Side-chain swaps in an antibody Fv against a DZANK-type protein

The target is a DZANK-type domain-containing protein from the FCB group.

Target sequence: MKKEVTDQKYKICPNCSFFCSISESDEYCSLCGAKLIDICLNCGESITNPYAQFCKYCGAQYPGRKKDEKKSKREMKF

Starting Fv, with heavy chain (HC) and light chain (LC) each numbered sequentially: VH: DVQLVESGGGLVQPGGSLRLSCTVSGITRGKYIMTWVRQAPGKGLEYIGYIDDDGSTNYADSVKGRFTISKDTSKNTVYLQMNSLRAEDTAVYYCARQFEGYNFLSLWGQGTLVTVSS VL: DIQMTQSPSTLSASVGDRVTITCQSSQNLSSPIYISWYQQKPGKAPKLLIYWASILDSGVPSRFSGSGSGTEFTLTISSLQPDDFATYYCAGKDSSGRTTFGQGTKLEIK

Here is the predicted structure of the unmutated complex.
């Protein structure tokens, strides 16, 4: 059994830097209103690092991610 | 990287049959819907049908009853069985993938040409 | 079934121009998540450009944008580049899961 894999999944905003845990009820970004995504749109794998610019499984770029983009202040405290 | 590769196109006589394949190569996870879309020479894109992760299908009225979509999950392959082919079925046939819950065709193959001619 | 009507059928413009392509659905799409835009160059497969009406696919230049709701949706190129010479298709998804394409807009660079 892989350690920690099932505990750390996220939804990310494809338009801005917002994210939340997969367990939250959010369907839409509370910052910009875009519908959230919870998978890599290239390979379908779950998102386990909401700060990553690239999917660690297939290397495809996540939408909305930019280097040094401001993160949601609420999400950063967790 | 993830790719869709269509195969099985060629020249076939009217009334004949042909089976197209669409194979997913590369790492892919999750539930997805595979859609067939065709494009007649010089024309626009035309929806043909889909098969979802559960095996449920939908077909455009123009092909219903003549075309059948099926899949072999062990081979990561979706099939388009085309029967009773007509001249107007001449087109490039694309497969395109949609993840469940994501209402857009995120990945397209390069297409395979089907020519229906005497 | 829904119908997607694009206008114009052909658009001619110069490099640097702002261009807009319109797509109208025959029925109210209850959410913009059912609208996507595709770019196709001659001899090539279509490529996803915009999904959920306004979200750029990864790698799509920021000069592209999408907007709209209800029955009318637009694709805009803010400063036309030579690489943008292509045919553009909108697509809508209905409640049965069927995808319907507009008839296409051929963008010609003058």
């Amino acid at each position: 059994m892989k350690k920690e894999v099932t505990d750390q999944k996220y939804k990310i905003c494809p338009n801005c830097s917002f994210f939340c845990s997969i367990s939250e009820s959010d369907e839409y970004c509370s910052l910009c209103g875009a519908k959230l995504i919870d998978i890599c749109l290239n390979c379908g794998e779950s998102i386990t690092n909401p700060y990553a610019q690239f999917c660690k499984y297939c290397g495809a770029q996540y939408p909305g991610r930019k280097k040094d983009e401001k993160k949601s202040k609420r999400e950063m405290k967790f | 990287d993830v790719q869709l590769v269509e195969s099985g196109g060629g020249l076939v006589q009217p009334g004949g049959s042909l089976r197209l394949s669409c194979t997913v190569s590369g790492i892919t996870r999750g539930k997805y819907i595979m859609t067939w879309v065709r494009q007649a020479p010089g024309k626009g894109l035309e929806y043909i049908g889909y098969i979802d992760d559960d095996g449920s299908t939908n077909y455009a009225d123009s092909v219903k009853g003549r075309f059948t979509i099926s899949k072999d999950t062990s081979k990561n392959t979706v099939y388009l069985q085309m029967n009773s082919l007509r001249a107007e079925d001449t087109a490039v046939y694309y497969c395109a993938r949609q993840f469940e819950g994501y209402n857009f065709l995120s990945l397209w193959g390069q297409g395979t040409l089907v020519t229906v001619s005497s | 079934d829904i119908q997607m009507t694009q206008s114009p059928s052909t658009l001619s413009a110069s490099v640097g121009d702002r261009v807009t392509i319109t797509c109208q659905s025959s029925q109210n799409l209850s959410s913009p998540i059912y609208i996507s835009w595709y770019q196709q160059k001659p001899g090539k497969a279509p490529k996803l450009l915009i999904y959920w009406a306004s979200i750029l696919d990864s790698g799509v230049p920021s000069r592209f944008s999408g907007s709209g709701s209800g029955t009318e949706f637009t694709l805009t190129i803010s400063s036309l580049q030579p690489d943008d010479f292509a045919t553009y298709y909108c697509a809508g998804k209905d409640s049965s899961g069927r995808t319907t394409f507009g008839q296409g807009t051929k963008l010609e660079i003058k």

All structures and binding outcomes here are computed rather than measured.

The first mutant is HC p.Phe99Val, in CDR-H3, where the phenylalanine rests against target Ile39, Leu41, Asn42, Cys43 and Gly44. Compared with the starting Fv, our initial working design, the swap produces much looser predicted binding. The complex cannot be modelled with confidence, so there are no new contacts to read. Valine is probably too small to cover the stretch of loop that the ring spans.

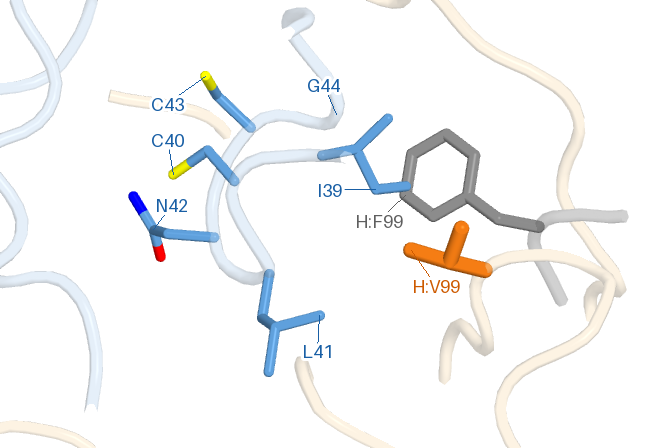
HC p.Phe99Val beside target Ile39 through Gly44, with the old side chain gray, the new one orange and target residues blue. Throughout, dashed lines are the polar contacts of just the one model drawn; only those that persist from model to model count as bonds in the text.

Next comes HC p.Tyr102Phe + LC p.Tyr51Asp. HC Tyr102, in CDR-H3, lies against target Ile37, Ile39 and Leu41 and hydrogen bonds to the backbone and side chain of Asp38. LC Tyr51, a framework residue, also touches target Leu41. Predicted binding goes down sharply, and no reliable pose emerges. Losing the HC hydroxyl could be costly, as could putting a charge beside a leucine, but this mutant cannot separate the two.

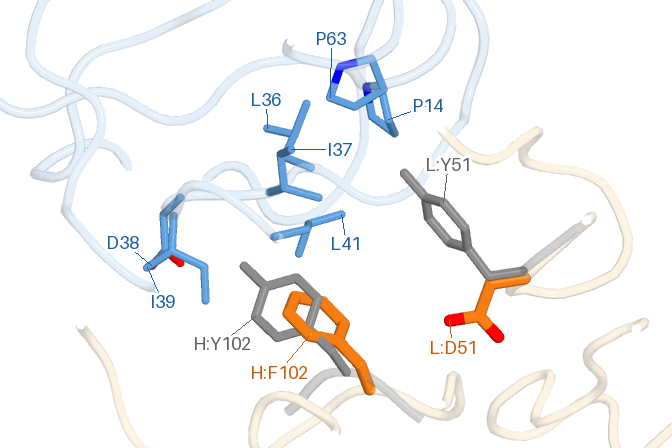
HC p.Tyr102Phe + LC p.Tyr51Asp, overlaid on the working design's pose near target Pro14, Ile37, Asp38, Ile39 and Leu41.

HC p.Arg97Gly replaces a CDR-H3 arginine that hydrogen bonds to the target backbone at Leu41 and Asn42. The swap makes computed binding far weaker and leaves the Fv's placement uncertain. Arginine is well suited to donating hydrogen bonds to a loop's exposed carbonyls, and glycine, with no side chain, presumably gives up that hold.

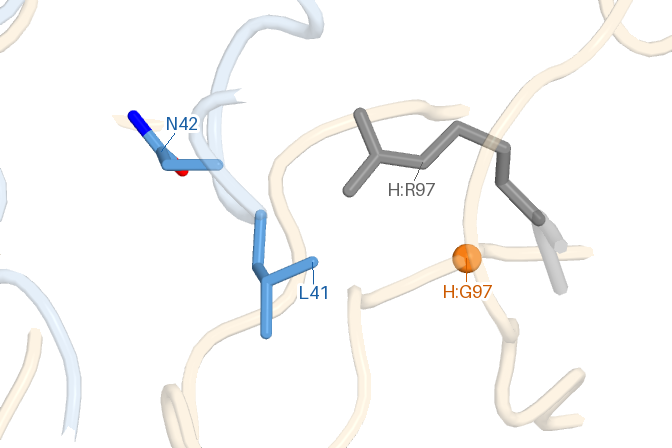
HC p.Arg97Gly with target Leu41 and Asn42.

HC p.Arg97Lys + HC p.Phe99Tyr + LC p.Ser58Arg changes the same arginine, the ring against target Ile39 and Leu41, and a CDR-L2 serine that touches target Gln61 and bonds to its backbone. Against the working design, the trio produces looser predicted binding, with no dependable structure. The HC swaps keep a positive charge and an aromatic ring, so either finer details of shape matter or the bulky LC arginine may fit poorly.

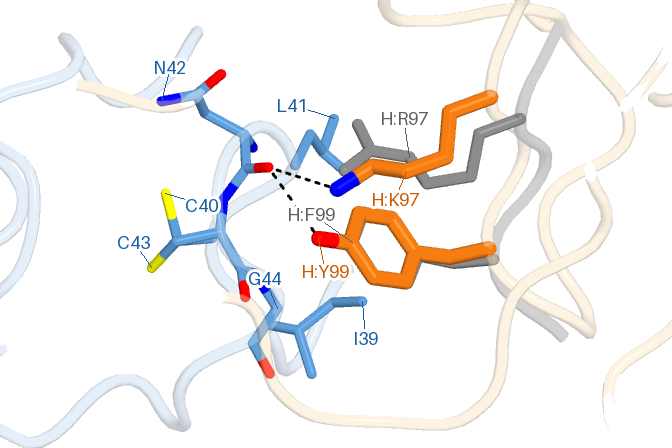
HC p.Arg97Lys + HC p.Phe99Tyr along target Ile39 through Gly44.

In HC p.Arg97Phe + HC p.Gly101Ser + LC p.Ser58Pro, the residues bonding to the target backbone at Leu41, Asn42 and Gln61 change alongside a CDR-H3 glycine with no consistent target contact. Modelled binding falls a long way, and the pose is unresolved. Neither a phenyl ring nor proline can donate a hydrogen bond, which may explain the loss, though altering glycine and proline content can also reshape loops.

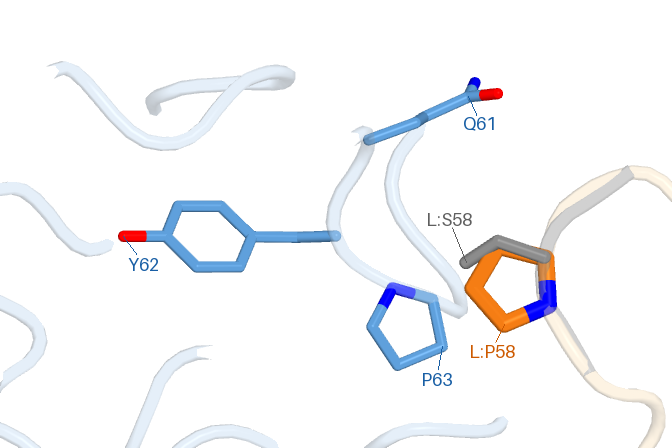
LC p.Ser58Pro, overlaid on the working design's pose near target Gln61, Tyr62 and Pro63.

HC p.Leu105Phe enlarges a CDR-H3 residue that has no lasting contact with the target. It makes predicted binding stronger and joins the working design. The phenylalanine does not engage the target either, but neighbouring HC Ser106 gains a hydrogen bond to the backbone of target Leu41. The effect looks indirect, perhaps a shift in how the binder's loop sits.

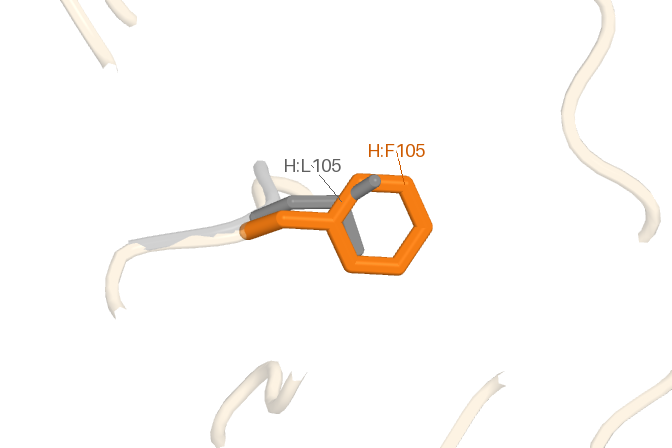
HC p.Leu105Phe, with no target residue near enough to draw.

HC p.Phe99Leu + HC p.Tyr102Lys + LC p.Trp52Asp exchanges three aromatic residues. The HC pair covers target Ile37, Asp38, Ile39, Leu41 and Gly44, while LC Trp52, in CDR-L2, leans on target Lys35 and Ile37. This produces far looser computed binding than the working design, and no trustworthy pose. Stripping rings from a largely hydrophobic patch while adding charges is a likely cause, although no single swap can be blamed.

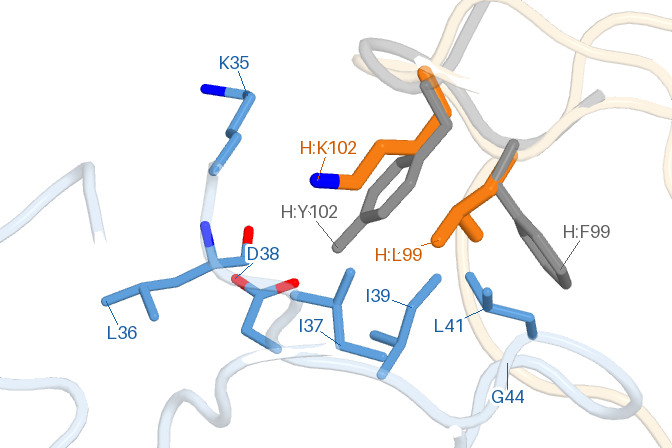
HC p.Phe99Leu + HC p.Tyr102Lys, overlaid on the working design's pose near target Lys35 through Ile39, Leu41 and Gly44.

The next mutant is HC p.Gln98Glu + HC p.Ser106Thr + LC p.Ile33Glu. In CDR-H3, Gln98 has no regular target partner and Ser106 bonds to the backbone of target Leu41. LC Ile33, in CDR-L1, only grazes target Lys35. Predicted binding goes up, and all three swaps are carried forward. LC Glu33 now lies against target Lys35 and forms a salt bridge with it. HC Glu98 remains unengaged, and HC Thr106 just brushes target Leu41, without the hydrogen bond. The charge pair is a plausible contributor, but it is not tested alone.

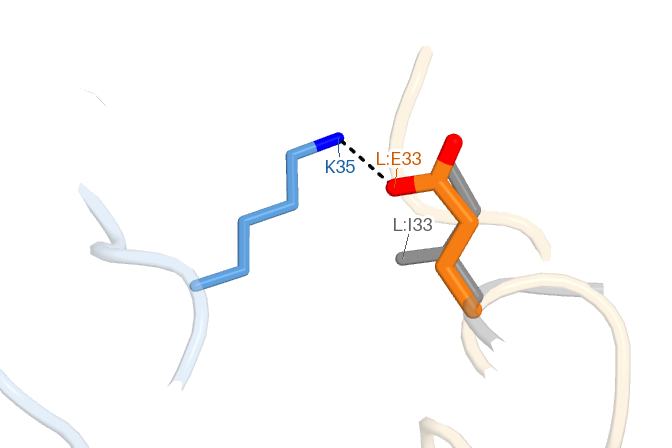
LC p.Ile33Glu with target Lys35.

HC p.Glu100Arg reverses the charge at a CDR-H3 position with no persistent target contact. The swap makes modelled binding stronger, so the working design takes it on. The arginine finds no stable partner on the target, though adjacent HC Phe99 picks up contact with target Cys43. A loop adjustment or longer-range electrostatics could be responsible; the contacts do not settle it.

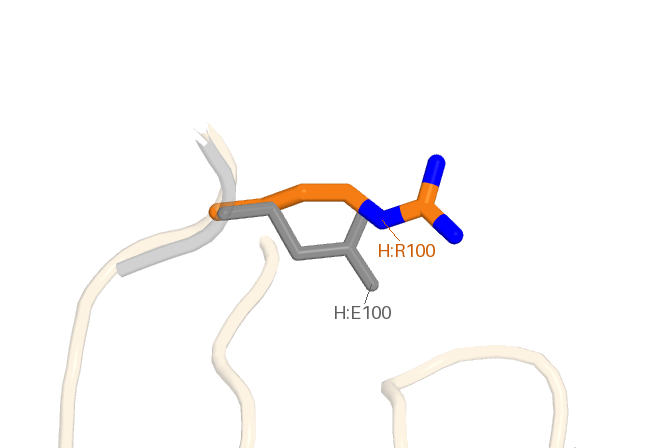
HC p.Glu100Arg, with no target residue within drawing range.

HC p.Tyr102Ile puts a branched aliphatic residue in place of the tyrosine that spans target Ile37, Ile39 and Leu41 and bonds to Asp38. Relative to the working design, it produces much looser predicted binding. Isoleucine keeps only the contact with target Ile39. LC Tyr51 and Trp52 gain some packing, but HC Val2 loses target Cys43 and LC Ser58 loses its bond to target Gln61. Hydrophobicity alone is apparently insufficient without tyrosine's reach and hydrogen bonding.

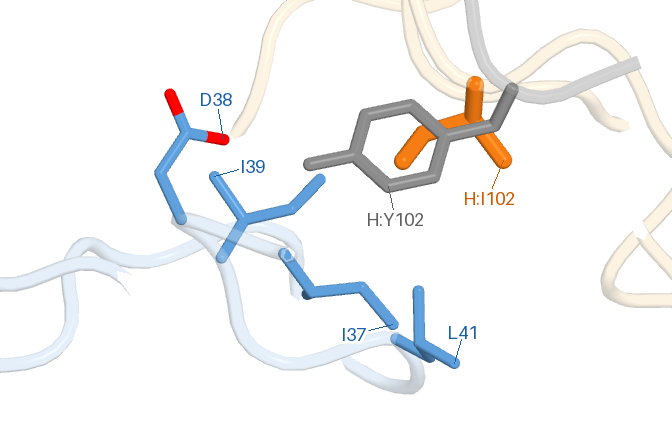
HC p.Tyr102Ile with target Ile37, Asp38, Ile39 and Leu41.

HC p.Phe99Glu + LC p.Ser58Tyr alters the ring now touching target Ile39, Leu41, Cys43 and Gly44, and the serine bonded to the backbone of target Gln61. Expected binding drops steeply, with no convincing arrangement of the complex. Burying a carboxylate against hydrophobic residues is probably expensive, though the larger LC side chain may contribute.

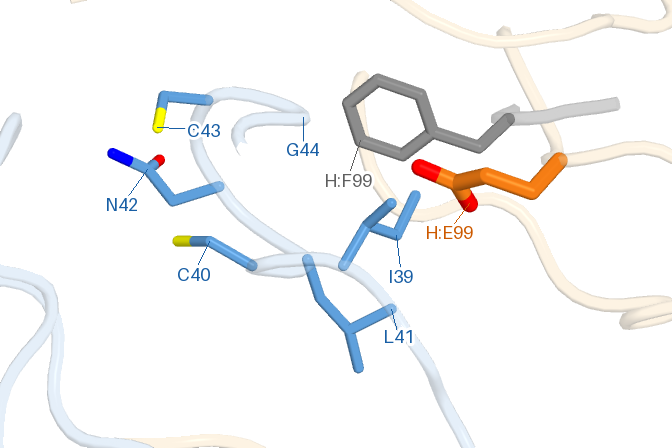
HC p.Phe99Glu beside target Ile39 through Gly44.

HC p.Ile27Val trims a CDR-H1 residue in glancing contact with target Cys43, Glu45 and Tyr57. It makes predicted binding essentially no different, and the working design keeps isoleucine. Valine still skims target Cys43, suggesting that the other faint contacts contribute little.

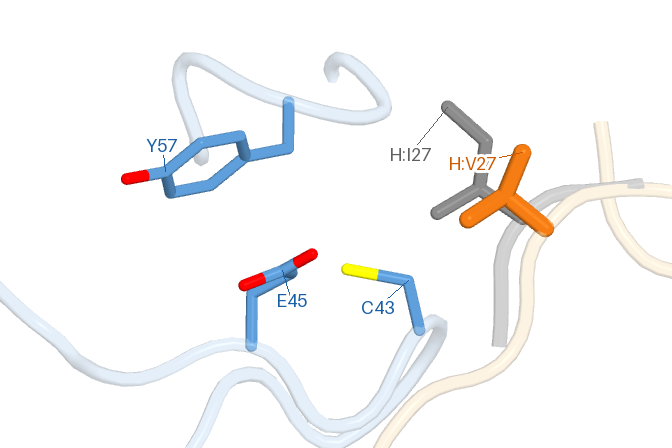
HC p.Ile27Val with target Cys43, Glu45 and Tyr57.

HC p.Tyr102Glu returns to the tyrosine that bonds to target Asp38 and covers Ile37, Ile39 and Leu41. This produces far looser computed binding than the working design. The packing and hydrogen bonds disappear, and the glutamate sits near the like charge of target Asp38. Repulsion may add to the damage, but the isoleucine mutant suggests that losing tyrosine is costly enough by itself.

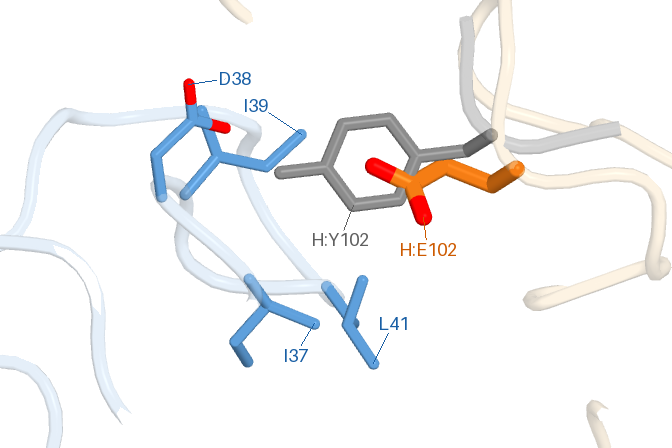
HC p.Tyr102Glu with target Ile37, Asp38, Ile39 and Leu41.

HC p.Ile27Gln + LC p.Tyr51Phe changes the isoleucine that lightly meets target Cys43, Glu45 and Tyr57, and the framework tyrosine on target Leu41. Predicted binding rises, and both swaps enter the working design. HC Gln27 only grazes target Cys43, whereas LC Phe51 nestles against target Pro14, Leu41 and Pro63. Packing also appears between HC Thr106 and target Leu41, LC Trp52 and target Leu36, and LC Ser58 and target Gln61. Removing the hydroxyl may let the ring settle among nonpolar residues, though a contribution from the glutamine cannot be excluded.

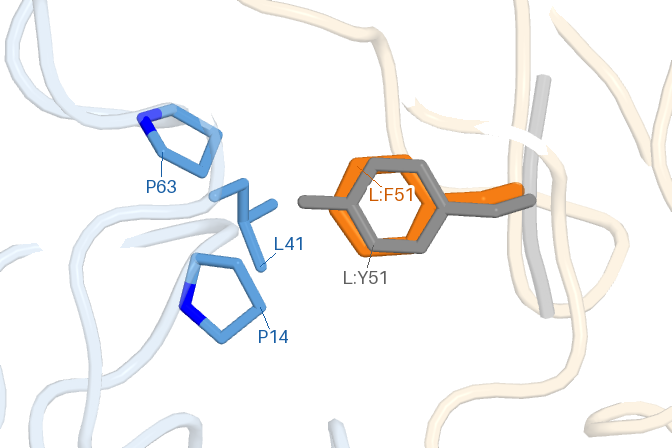
LC p.Tyr51Phe with target Pro14, Leu41 and Pro63.

HC p.Phe99Trp enlarges the ring that currently meets target Ile39, Leu41, Asn42 and Gly44. It leaves modelled binding about the same, so phenylalanine stays. Tryptophan covers target Ile39, Leu41, Cys43 and Gly44 and adds a hydrogen bond to the Leu41 backbone, while HC Asp1 loses its bond to target Asn42. The gain and loss may cancel, and either large aromatic seems to suit this spot.

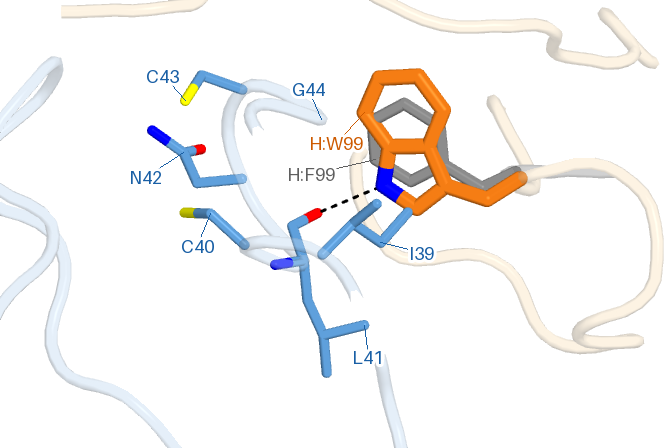
HC p.Phe99Trp beside target Ile39 through Gly44.

HC p.Tyr102Ser keeps a hydroxyl but removes the ring from the residue contacting target Ile37, Asp38, Ile39 and Leu41. Set against the working design, it produces much looser predicted binding. Serine makes no sustained target contact. HC Thr28 gains a bond to the backbone of target Cys43, and LC Trp52 loses target Leu36. The hydroxyl probably needs the ring to carry it within reach, and the ring's own packing is gone too.

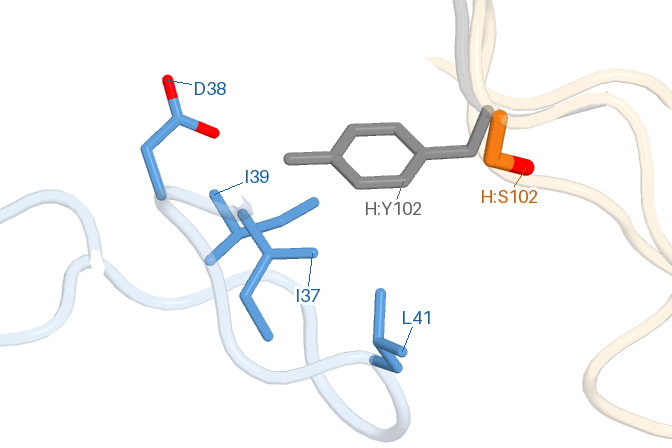
HC p.Tyr102Ser with target Ile37, Asp38, Ile39 and Leu41.

HC p.Phe104Tyr adds a hydroxyl to a CDR-H3 ring resting on target Leu41. Computed binding goes down, and the swap is left out. The tyrosine hardly reaches that leucine, LC Phe51 loses contact with it, and HC Asp1 loses its bond to target Asn42. The added polar group likely disturbs the close hydrophobic fit around the leucine.

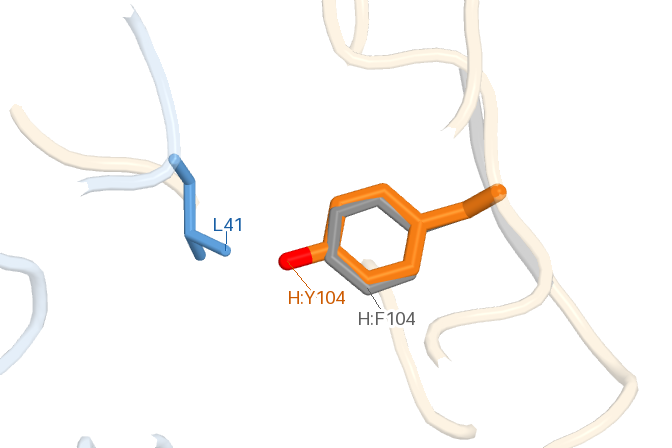
HC p.Phe104Tyr with target Leu41.

The best design overall carries HC p.Ile27Gln + HC p.Gln98Glu + HC p.Glu100Arg + HC p.Leu105Phe + HC p.Ser106Thr + LC p.Ile33Glu + LC p.Tyr51Phe. It is predicted to bind far better than the starting Fv, with a confidently modelled interface.

Its sequence: VH: DVQLVESGGGLVQPGGSLRLSCTVSGQTRGKYIMTWVRQAPGKGLEYIGYIDDDGSTNYADSVKGRFTISKDTSKNTVYLQMNSLRAEDTAVYYCAREFRGYNFFTLWGQGTLVTVSS VL: DIQMTQSPSTLSASVGDRVTITCQSSQNLSSPEYISWYQQKPGKAPKLLIFWASILDSGVPSRFSGSGSGTEFTLTISSLQPDDFATYYCAGKDSSGRTTFGQGTKLEIK

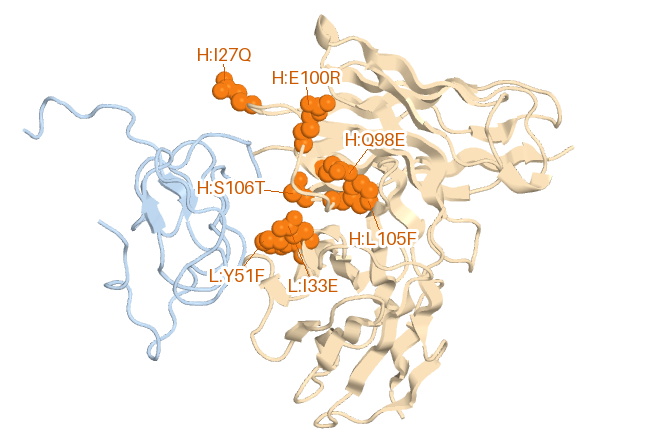
The whole final complex, with the target pale blue, the binder pale orange and side chains that differ from the start as orange spheres.

Against this target, the predictions favor a binder that surrounds the loop residues Ile37, Ile39 and Leu41 with aromatic rings and hydrogen bonds to the nearby backbone. That means tyrosine at HC 102, which also reaches target Asp38, phenylalanine or tryptophan at HC 99, arginine at HC 97, and phenylalanine rather than tyrosine at HC 104.

Around that core, they favor LC Phe51 among target Pro14, Leu41 and Pro63, LC Trp52 along target Lys35 to Ile37, and an acidic LC 33 opposite target Lys35, although the evidence for each comes from combined swaps. HC Phe105 and Arg100 each improve predicted binding without directly engaging the target. What the predictions disfavor most clearly is a small or nonaromatic side chain at HC 99 or 102, an acid next to target Asp38, or removal of the HC Arg97 side chain.